Designing a nanobody against a Brenneria CdiI immunity protein

The target is a Brenneria protein containing a CdiI immunity domain, and the sequence used may cover only that domain. The binding site spans helices and loops, where hydrophobic side chains lie among acidic ones.

Target sequence: MDDYPLLRNLIGAYFNQDIDIIAGTDSFEGQVEYYLADASEGFLRALTAEMDEFEARHPGELDDAFMQTFHPEVEIDDVGQFFADFRAIIQSKRNV

Starting nanobody: EVQLVESGGGLVQAGGSLRLSCVASGINIRLGLMAWYRQPPGNERDWVATIMATILQYADSVKGRFTVSRDNAKNTLYLQMNSLEPEDTATYYCWDKKHQIWGQGTLVTVSS

Predicted complex (target, then binder):
Amino acid sequence: MDDYPLLRNLIGAYFNQDIDIIAGTDSFEGQVEYYLADASEGFLRALTAEMDEFEARHPGELDDAFMQTFHPEVEIDDVGQFFADFRAIIQSKRNV
Amino acid sequence: EVQLVESGGGLVQAGGSLRLSCVASGINIRLGLMAWYRQPPGNERDWVATIMATILQYADSVKGRFTVSRDNAKNTLYLQMNSLEPEDTATYYCWDKKHQIWGQGTLVTVSS
Repeated sequence: MDDYPLLRNLIGAYFNQDIDIIAGTDSFEGQVEYYLADASEGFLRALTAEMDEFEARHPGELDDAFMQTFHPEVEIDDVGQFFADFRAIIQSKRNV
Repeated sequence: EVQLVESGGGLVQAGGSLRLSCVASGINIRLGLMAWYRQPPGNERDWVATIMATILQYADSVKGRFTVSRDNAKNTLYLQMNSLEPEDTATYYCWDKKHQIWGQGTLVTVSS
């Protein structure tokens, strides 16, 4: 059984029913920035590598596979777009 | 200058469907936290659903029947309401958390 520990932590501990209380922000960008405030470059690479691997393993079934693997407390309407938005925010913060 | 305008309400039979729209102007709704609320006649406003980017939350009473979505190109929030029940009768409002603004509301009446 593949284990995606960083994705499991992101989805289970942070992007849950209490997300706006945890981060106290008005936007997805703010939520992601709060989560990543202390993240190392190694953590960011490992997290995005898990996202890339999950997408590569589940072509055409990404949303259903994500739901079955992580059982998120909130619904994520488009997991591909969720990953894309997350990556874009990481990129904008790196200034590269 | 910031404005939310709901539409799509009307009279529908129980078991029917409606799609509500909330057109936003003066703000970009792509990543912001927005919500649908409803106010049944003679009652307080109740939370229905929240959207923030691709993340969705629903009140238990509407889970599986209602779907919130967004069209970023049209800067519009939607609420698809299926399997409507008389208890869904209410004025429906969209809400933007950042600016704490409401639309004017759109009335949904579900007859038995």

Numbering runs sequentially along each chain, not by an antibody scheme. Replacements are always in the binder, and the residues they contact are the target's. All structures and effects on binding are computed predictions, not measurements. Each variant is built on and compared with the running best, initially the starting nanobody.

Problem. In binder CDR2, Thr54 lies against target Gln81 and Phe82, Ile55 against Phe15, Phe28, Val74 and Phe82, and Leu56 against Glu75 and Asp77. What does Thr54Ile + Ile55Tyr + Leu56Asn do?

Solution. It is predicted to be severely damaging, leaving no reliable binding pose. Tyrosine may crowd the hydrophobic patch, but the three replacements cannot be judged separately.

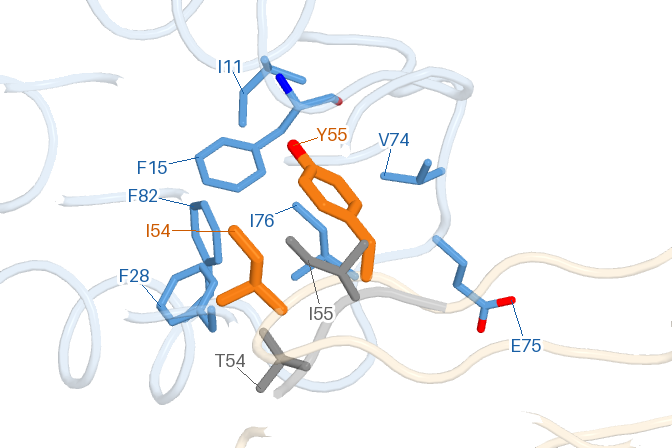
Ile55Tyr and Thr54Ile overlaid on the earlier pose near target Phe28 and Phe82, with old side chains gray, new ones orange and target residues blue. Only one of the repeated predictions is pictured each time, with dashes for its possible hydrogen bonds; the text follows the consensus of the predictions, so the two can differ.

Problem. In CDR1, Leu31 rests on target Phe28 and shares a backbone hydrogen bond with it, while Gly32 grazes Asp26 and Ser27. Leu56 contacts Glu75 and Asp77. How does Leu31Ile + Gly32Tyr + Leu56Phe fare?

Solution. The combination is predicted to be very damaging, and the placement becomes uncertain. New branching or bulk might disturb the backbone pairing on either loop.

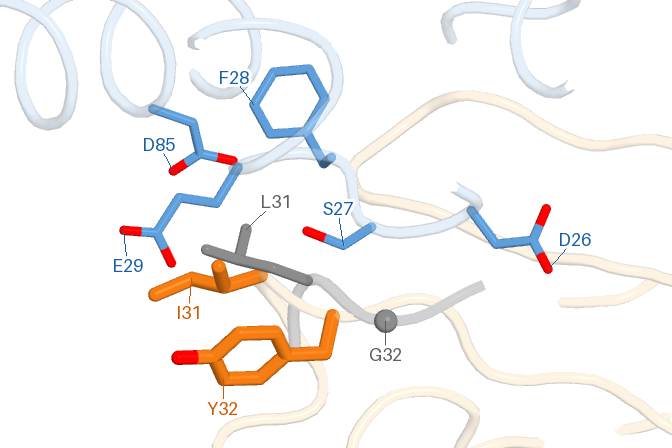
Leu31Ile and Gly32Tyr beside target Asp26, Ser27 and Phe28.

Problem. Met52 in CDR2 touches target Ile19, Ser27, Phe28 and Gln31. Ile55 occupies the hydrophobic patch, and Gln57 hydrogen-bonds to the Gln17 backbone. What follows from Met52Ile + Ile55Lys + Gln57Met?

Solution. Heavy damage is predicted, with no dependable pose. Burying lysine's charge and removing glutamine's amide are both plausible causes.

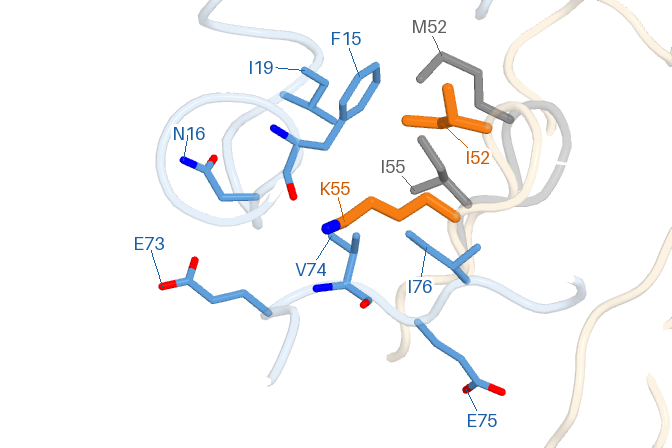
Ile55Lys and Met52Ile overlaid on the earlier pose near target Phe15, Ile19 and Val74.

Problem. Ala53 in CDR2 presses against target Phe28. What happens with Ala53Gly?

Solution. This replacement is predicted to be advantageous, and the variant becomes the running best. Gly53 only brushes Phe28, so added contact is not the explanation. Glycine may relieve crowding or let the loop turn more easily.

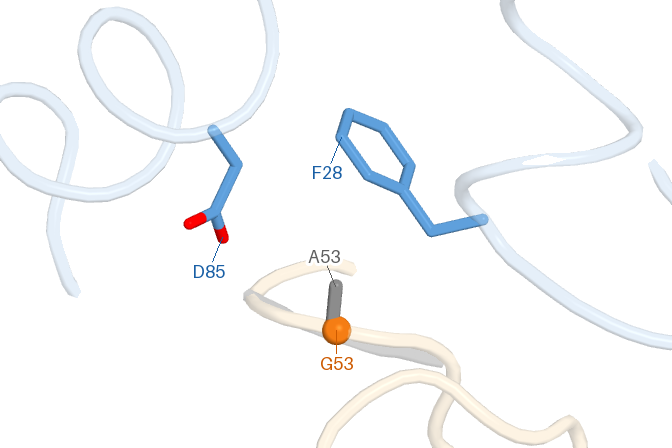
Ala53Gly near target Phe28 and Asp85.

Problem. Leu33 in CDR1 leans on target Asp26, and their backbones share a hydrogen bond. What is the effect of Leu33Phe?

Solution. It is predicted to be strongly damaging, and the model finds no convincing complex. A rigid ring with no polar group may sit poorly beside acidic residues.

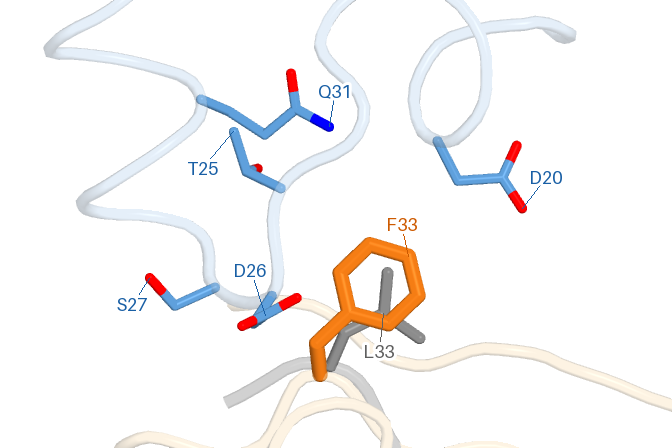
Leu33Phe overlaid on the earlier pose near target Asp20 and Asp26.

Problem. Met52 reaches target Phe28 and its neighbors, while Thr54 touches Gln81 and Phe82 and pairs with the Asp77 backbone. How does Met52Leu + Thr54Lys compare?

Solution. The pair is predicted to be severely damaging, with no trustworthy pose. Either branching at 52 or a long, charged side chain at 54 could spoil the fit.

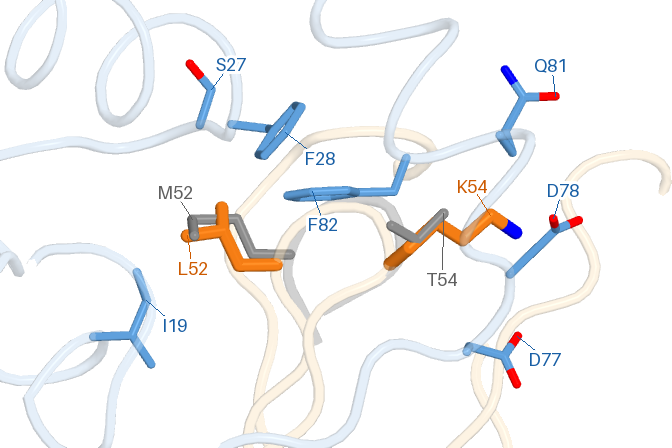
Thr54Lys and Met52Leu near target Phe28, Asp77 and Phe82.

Problem. Leu56 lies along target Glu75 and Asp77, with a backbone hydrogen bond to Glu75. What does Leu56Asn do alone?

Solution. It is predicted to be very damaging, and the pose becomes unreliable. Asparagine is similar in size but polar, suggesting that nonpolar packing matters even beside these acids. This replacement could by itself account for the first variant's result.

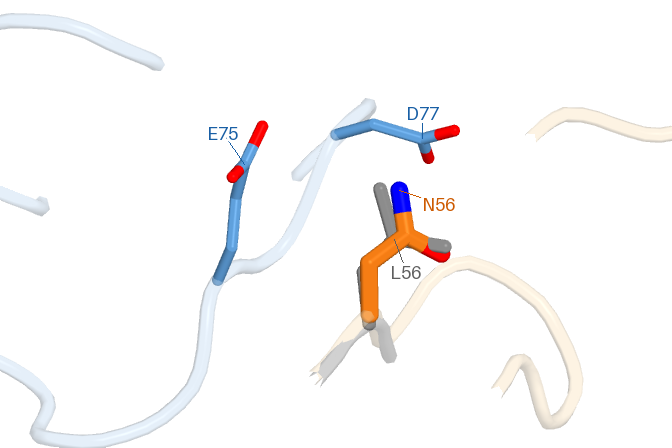
Leu56Asn overlaid on the earlier pose beside target Glu75 and Asp77.

Problem. Met52 nestles among target Ile19, Ser27, Phe28 and Gln31. What comes of Met52Trp?

Solution. The predicted damage is large, and no clear docking position emerges. The space probably suits a slender, flexible side chain, which would also fit the earlier results with isoleucine and leucine.

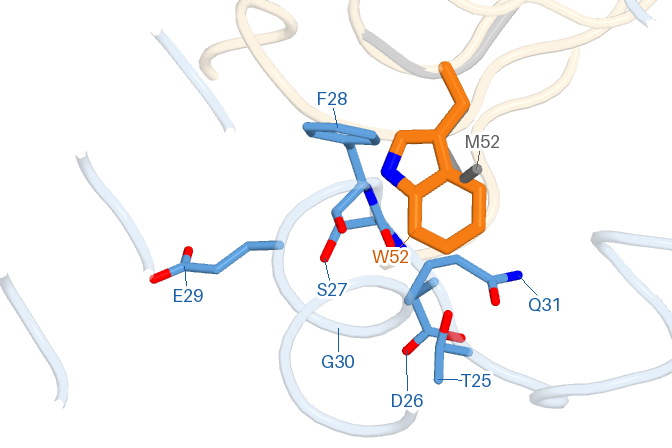
Met52Trp overlaid on the earlier pose near target Ser27, Phe28 and Gln31.

Problem. Arg30 in CDR1 forms a salt bridge with target Asp85. How does Arg30Asn fare?

Solution. It is predicted to be highly damaging, leaving the placement in doubt. Short, neutral asparagine probably lacks both the reach and the charge to engage Asp85.

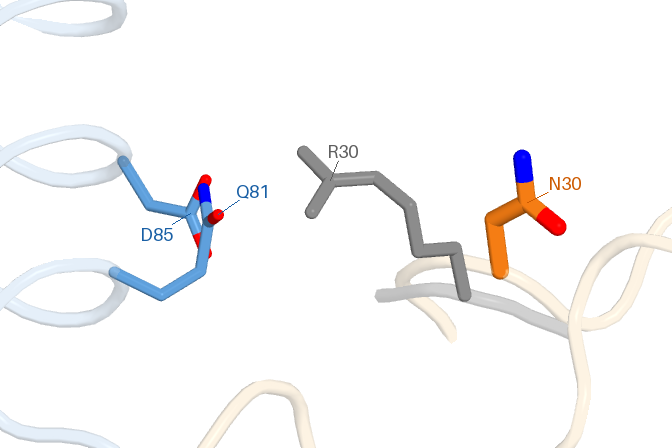
Arg30Asn overlaid on the earlier pose near target Gln81 and Asp85.

Problem. Leu33 contacts target Asp26, Ile55 fills the patch around Phe28 and Phe82, and Tyr58 in CDR2 skims Glu75. What does Leu33Ile + Ile55Gly + Tyr58Arg do?

Solution. Together they are predicted to be severely damaging, without a credible pose. Emptying the hydrophobic patch is a likely cause, though it is not tested alone.

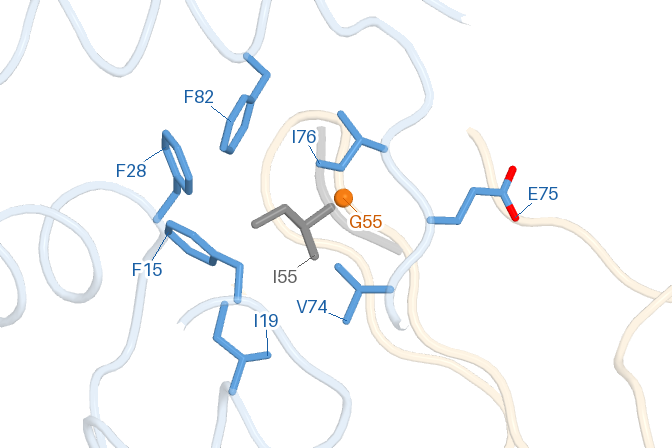
Ile55Gly overlaid on the earlier pose among target Phe15, Phe28, Val74 and Phe82.

Problem. Leu31 touches target Phe28 and Asp85, Leu56 touches Glu75 and Asp77, and Lys98 in CDR3 rests on Asp26. What about Leu31Trp + Leu56Tyr + Lys98Gln?

Solution. This variant is predicted to be very damaging and cannot be placed with confidence. The large rings may clash, and glutamine gives up a positive charge beside an acid.

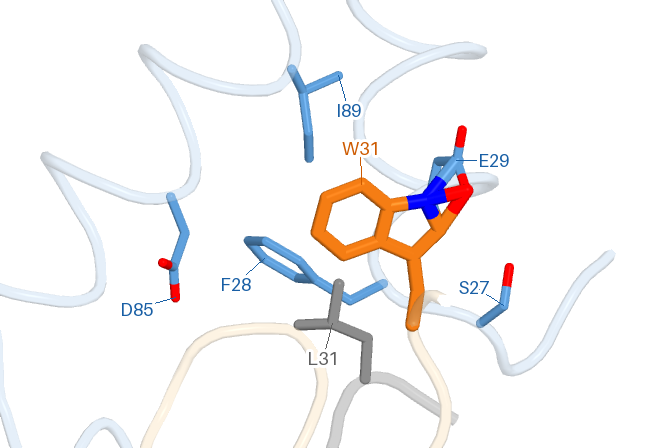
Leu31Trp near target Phe28, Glu29 and Asp85.

Problem. Leu33 and CDR3's Lys97 both lie against target Asp26, and Lys97 also hydrogen-bonds to the Thr25 backbone. What is the effect of Leu33Lys + Lys97Asn?

Solution. The prediction is for severe damage and no settled pose. Asparagine may fall short of Thr25, and a lysine at 33 apparently does not compensate.

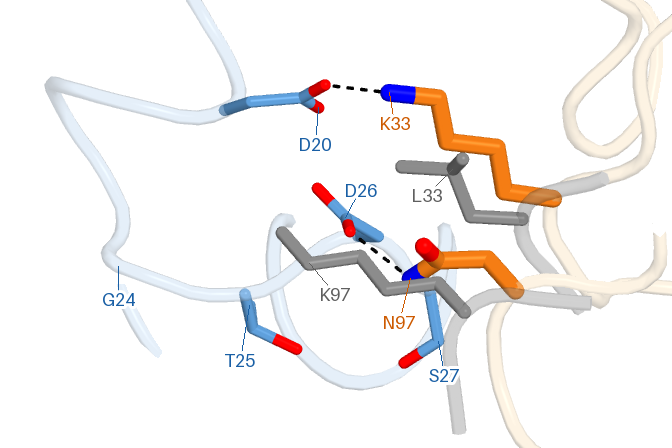
Leu33Lys and Lys97Asn near target Asp20, Thr25 and Asp26.

Problem. Gly32 lightly touches target Asp26 and Ser27, and Leu56 runs along Glu75 and Asp77. How does Gly32Leu + Leu56Ile compare?

Solution. The pair is predicted to be advantageous and joins Gly53 in the running best. Both positions keep their contacts, while Met52 loses touch with target Ile19, so contacts do not explain the gain. Isoleucine may favor an extended backbone, or leucine may steady CDR1.

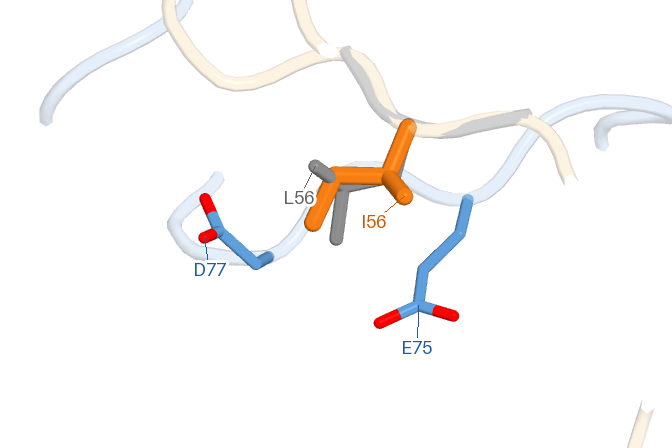
Leu56Ile beside target Glu75 and Asp77.

Problem. Leu33 and Lys98 lean on target Asp26, while Tyr58 has only a glancing contact with Glu75. What follows from Leu33Tyr + Tyr58Lys + Lys98Arg?

Solution. This combination is predicted to be advantageous, and all three replacements are carried forward. Tyr33 keeps the Asp26 contacts and adds packing and a hydrogen bond with Asp20. Lys58 forms a salt bridge with Glu75, and Arg98 forms one with Asp26 while hydrogen-bonding to Ser27. All plausibly complement the acidic surface. Tyrosine's hydroxyl may supply what phenylalanine lacks, although the two are tried in different backgrounds.

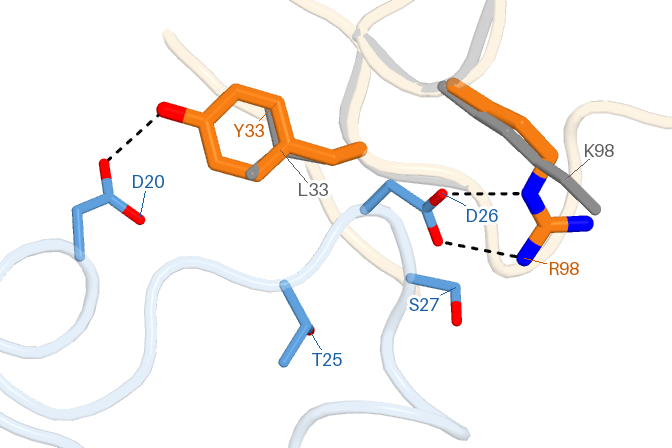
Leu33Tyr and Lys98Arg near target Asp20, Asp26 and Ser27.

Problem. Ile56 touches target Glu75 and Asp77 and pairs with the Glu75 backbone. What does Ile56Val do?

Solution. It is predicted to be strongly damaging. Val56 keeps the hydrogen bond and packing with Glu75 but no longer reaches Asp77. Side-chain length therefore seems important, as well as nonpolar character.

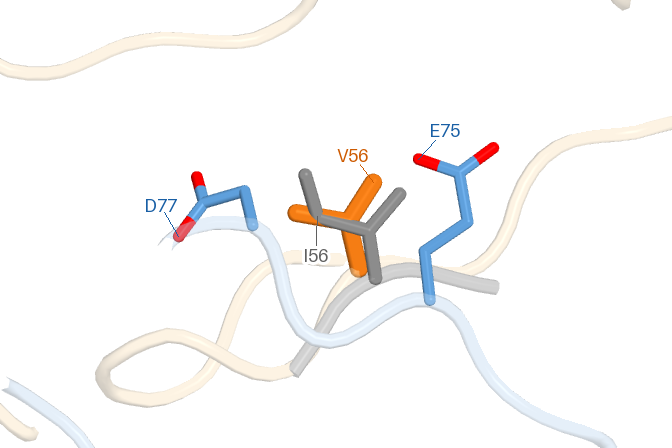
Ile56Val beside target Glu75 and Asp77.

Problem. Leu32 brushes target Asp26 and Ser27, and Tyr33 engages Asp20 and Asp26. How does Leu32Glu + Tyr33Leu fare?

Solution. The pair is predicted to be damaging. Glu32 remains peripheral, and Leu33 holds Asp26 but loses Asp20. Lys97 also stops packing against Asp26, and Arg98 loses its salt bridge there. The missing hydroxyl, the added negative charge or both could be responsible.

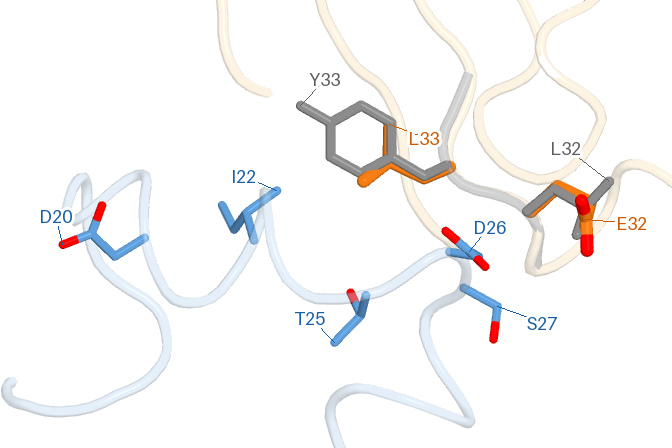
Tyr33Leu and Leu32Glu near target Asp20, Asp26 and Ser27.

Problem. Arg30 still makes its salt bridge to target Asp85. What happens with Arg30Tyr?

Solution. This replacement is predicted to be damaging. Tyr30 lies against Asp85 and hydrogen-bonds to it and to Gln81, but these neutral contacts seem a poor exchange for the charge pair. As with asparagine, the result points to a preference for positive charge.

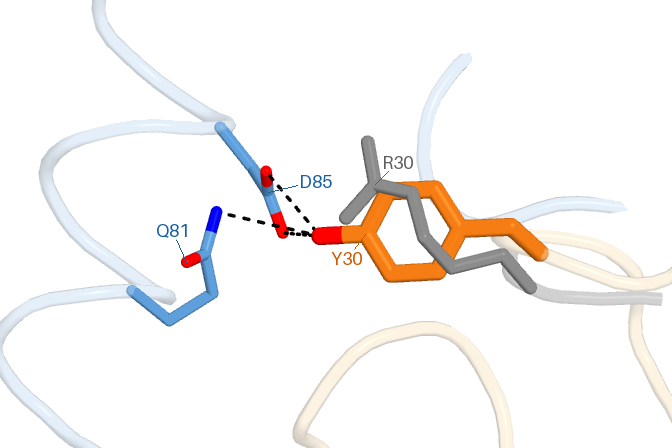
Arg30Tyr near target Gln81 and Asp85.

Problem. Lys58 forms a salt bridge with target Glu75. What is the effect of Lys58Thr?

Solution. Damage is predicted. Thr58 makes no lasting contact with the target, and Leu31 loses its packing against Glu29. This single replacement supports a contribution from Lys58, probably through its reach and charge.

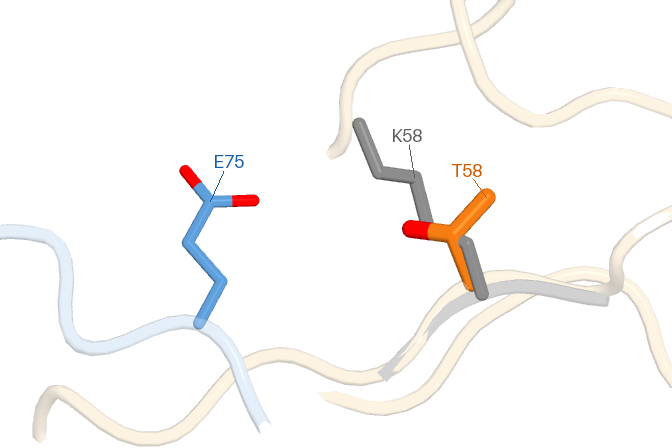
Lys58Thr near target Glu75.

Problem. Gln57 hydrogen-bonds to the backbone of target Gln17 and rests on Val74. How does Gln57Leu compare?

Solution. It is predicted to be severely damaging, with no reliable pose. Leucine cannot make that side-chain hydrogen bond, a likely cause that also fits the earlier variant carrying methionine here.

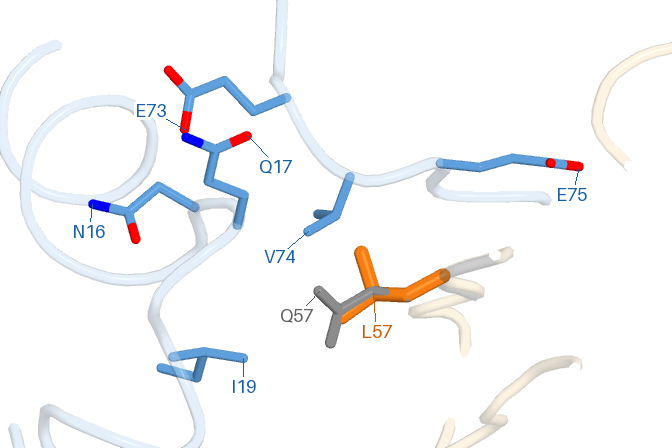
Gln57Leu overlaid on the earlier pose near target Gln17 and Val74.

The best design overall carries Gly32Leu + Leu33Tyr + Ala53Gly + Leu56Ile + Tyr58Lys + Lys98Arg. It is predicted to bind far better than the starting nanobody, and its interface is modelled with confidence.

Final nanobody: EVQLVESGGGLVQAGGSLRLSCVASGINIRLLYMAWYRQPPGNERDWVATIMGTIIQKADSVKGRFTVSRDNAKNTLYLQMNSLEPEDTATYYCWDKRHQIWGQGTLVTVSS

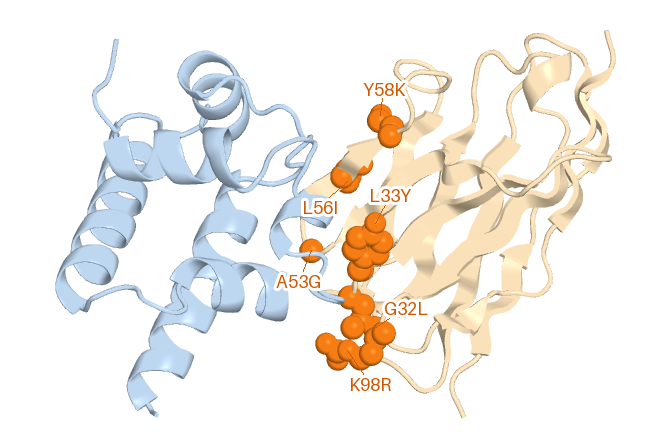
The whole final complex, with the target pale blue, the binder pale orange and side chains that differ from the start as orange spheres.

For this target, the predictions favor a closely fitted hydrophobic center. Binder Ile55 fills the patch formed by target Phe15, Phe28, Val74, Ile76 and Phe82, although it is never varied alone. Leu31 and flexible Met52 flank target Phe28, with glycine preferred to alanine at 53. Position 56 suits a nonpolar side chain long enough to reach target Asp77, such as isoleucine or leucine. Backbone hydrogen bonds from binder positions 31, 33, 54 and 56 hold both loops against the target.

Around that center, the predictions favor positive charges and hydrogen-bond donors. Binder Arg30 meets target Asp85, Lys58 meets Glu75, Arg98 meets Asp26, and Tyr33 meets Asp20, while Gln57 and Lys97 reach the target's backbone. The changes to avoid are a bulky ring at 52, a shorter or polar side chain at 56, phenylalanine at 33, a nonpolar side chain at 57, and loss of the positive charge at 30 or 58.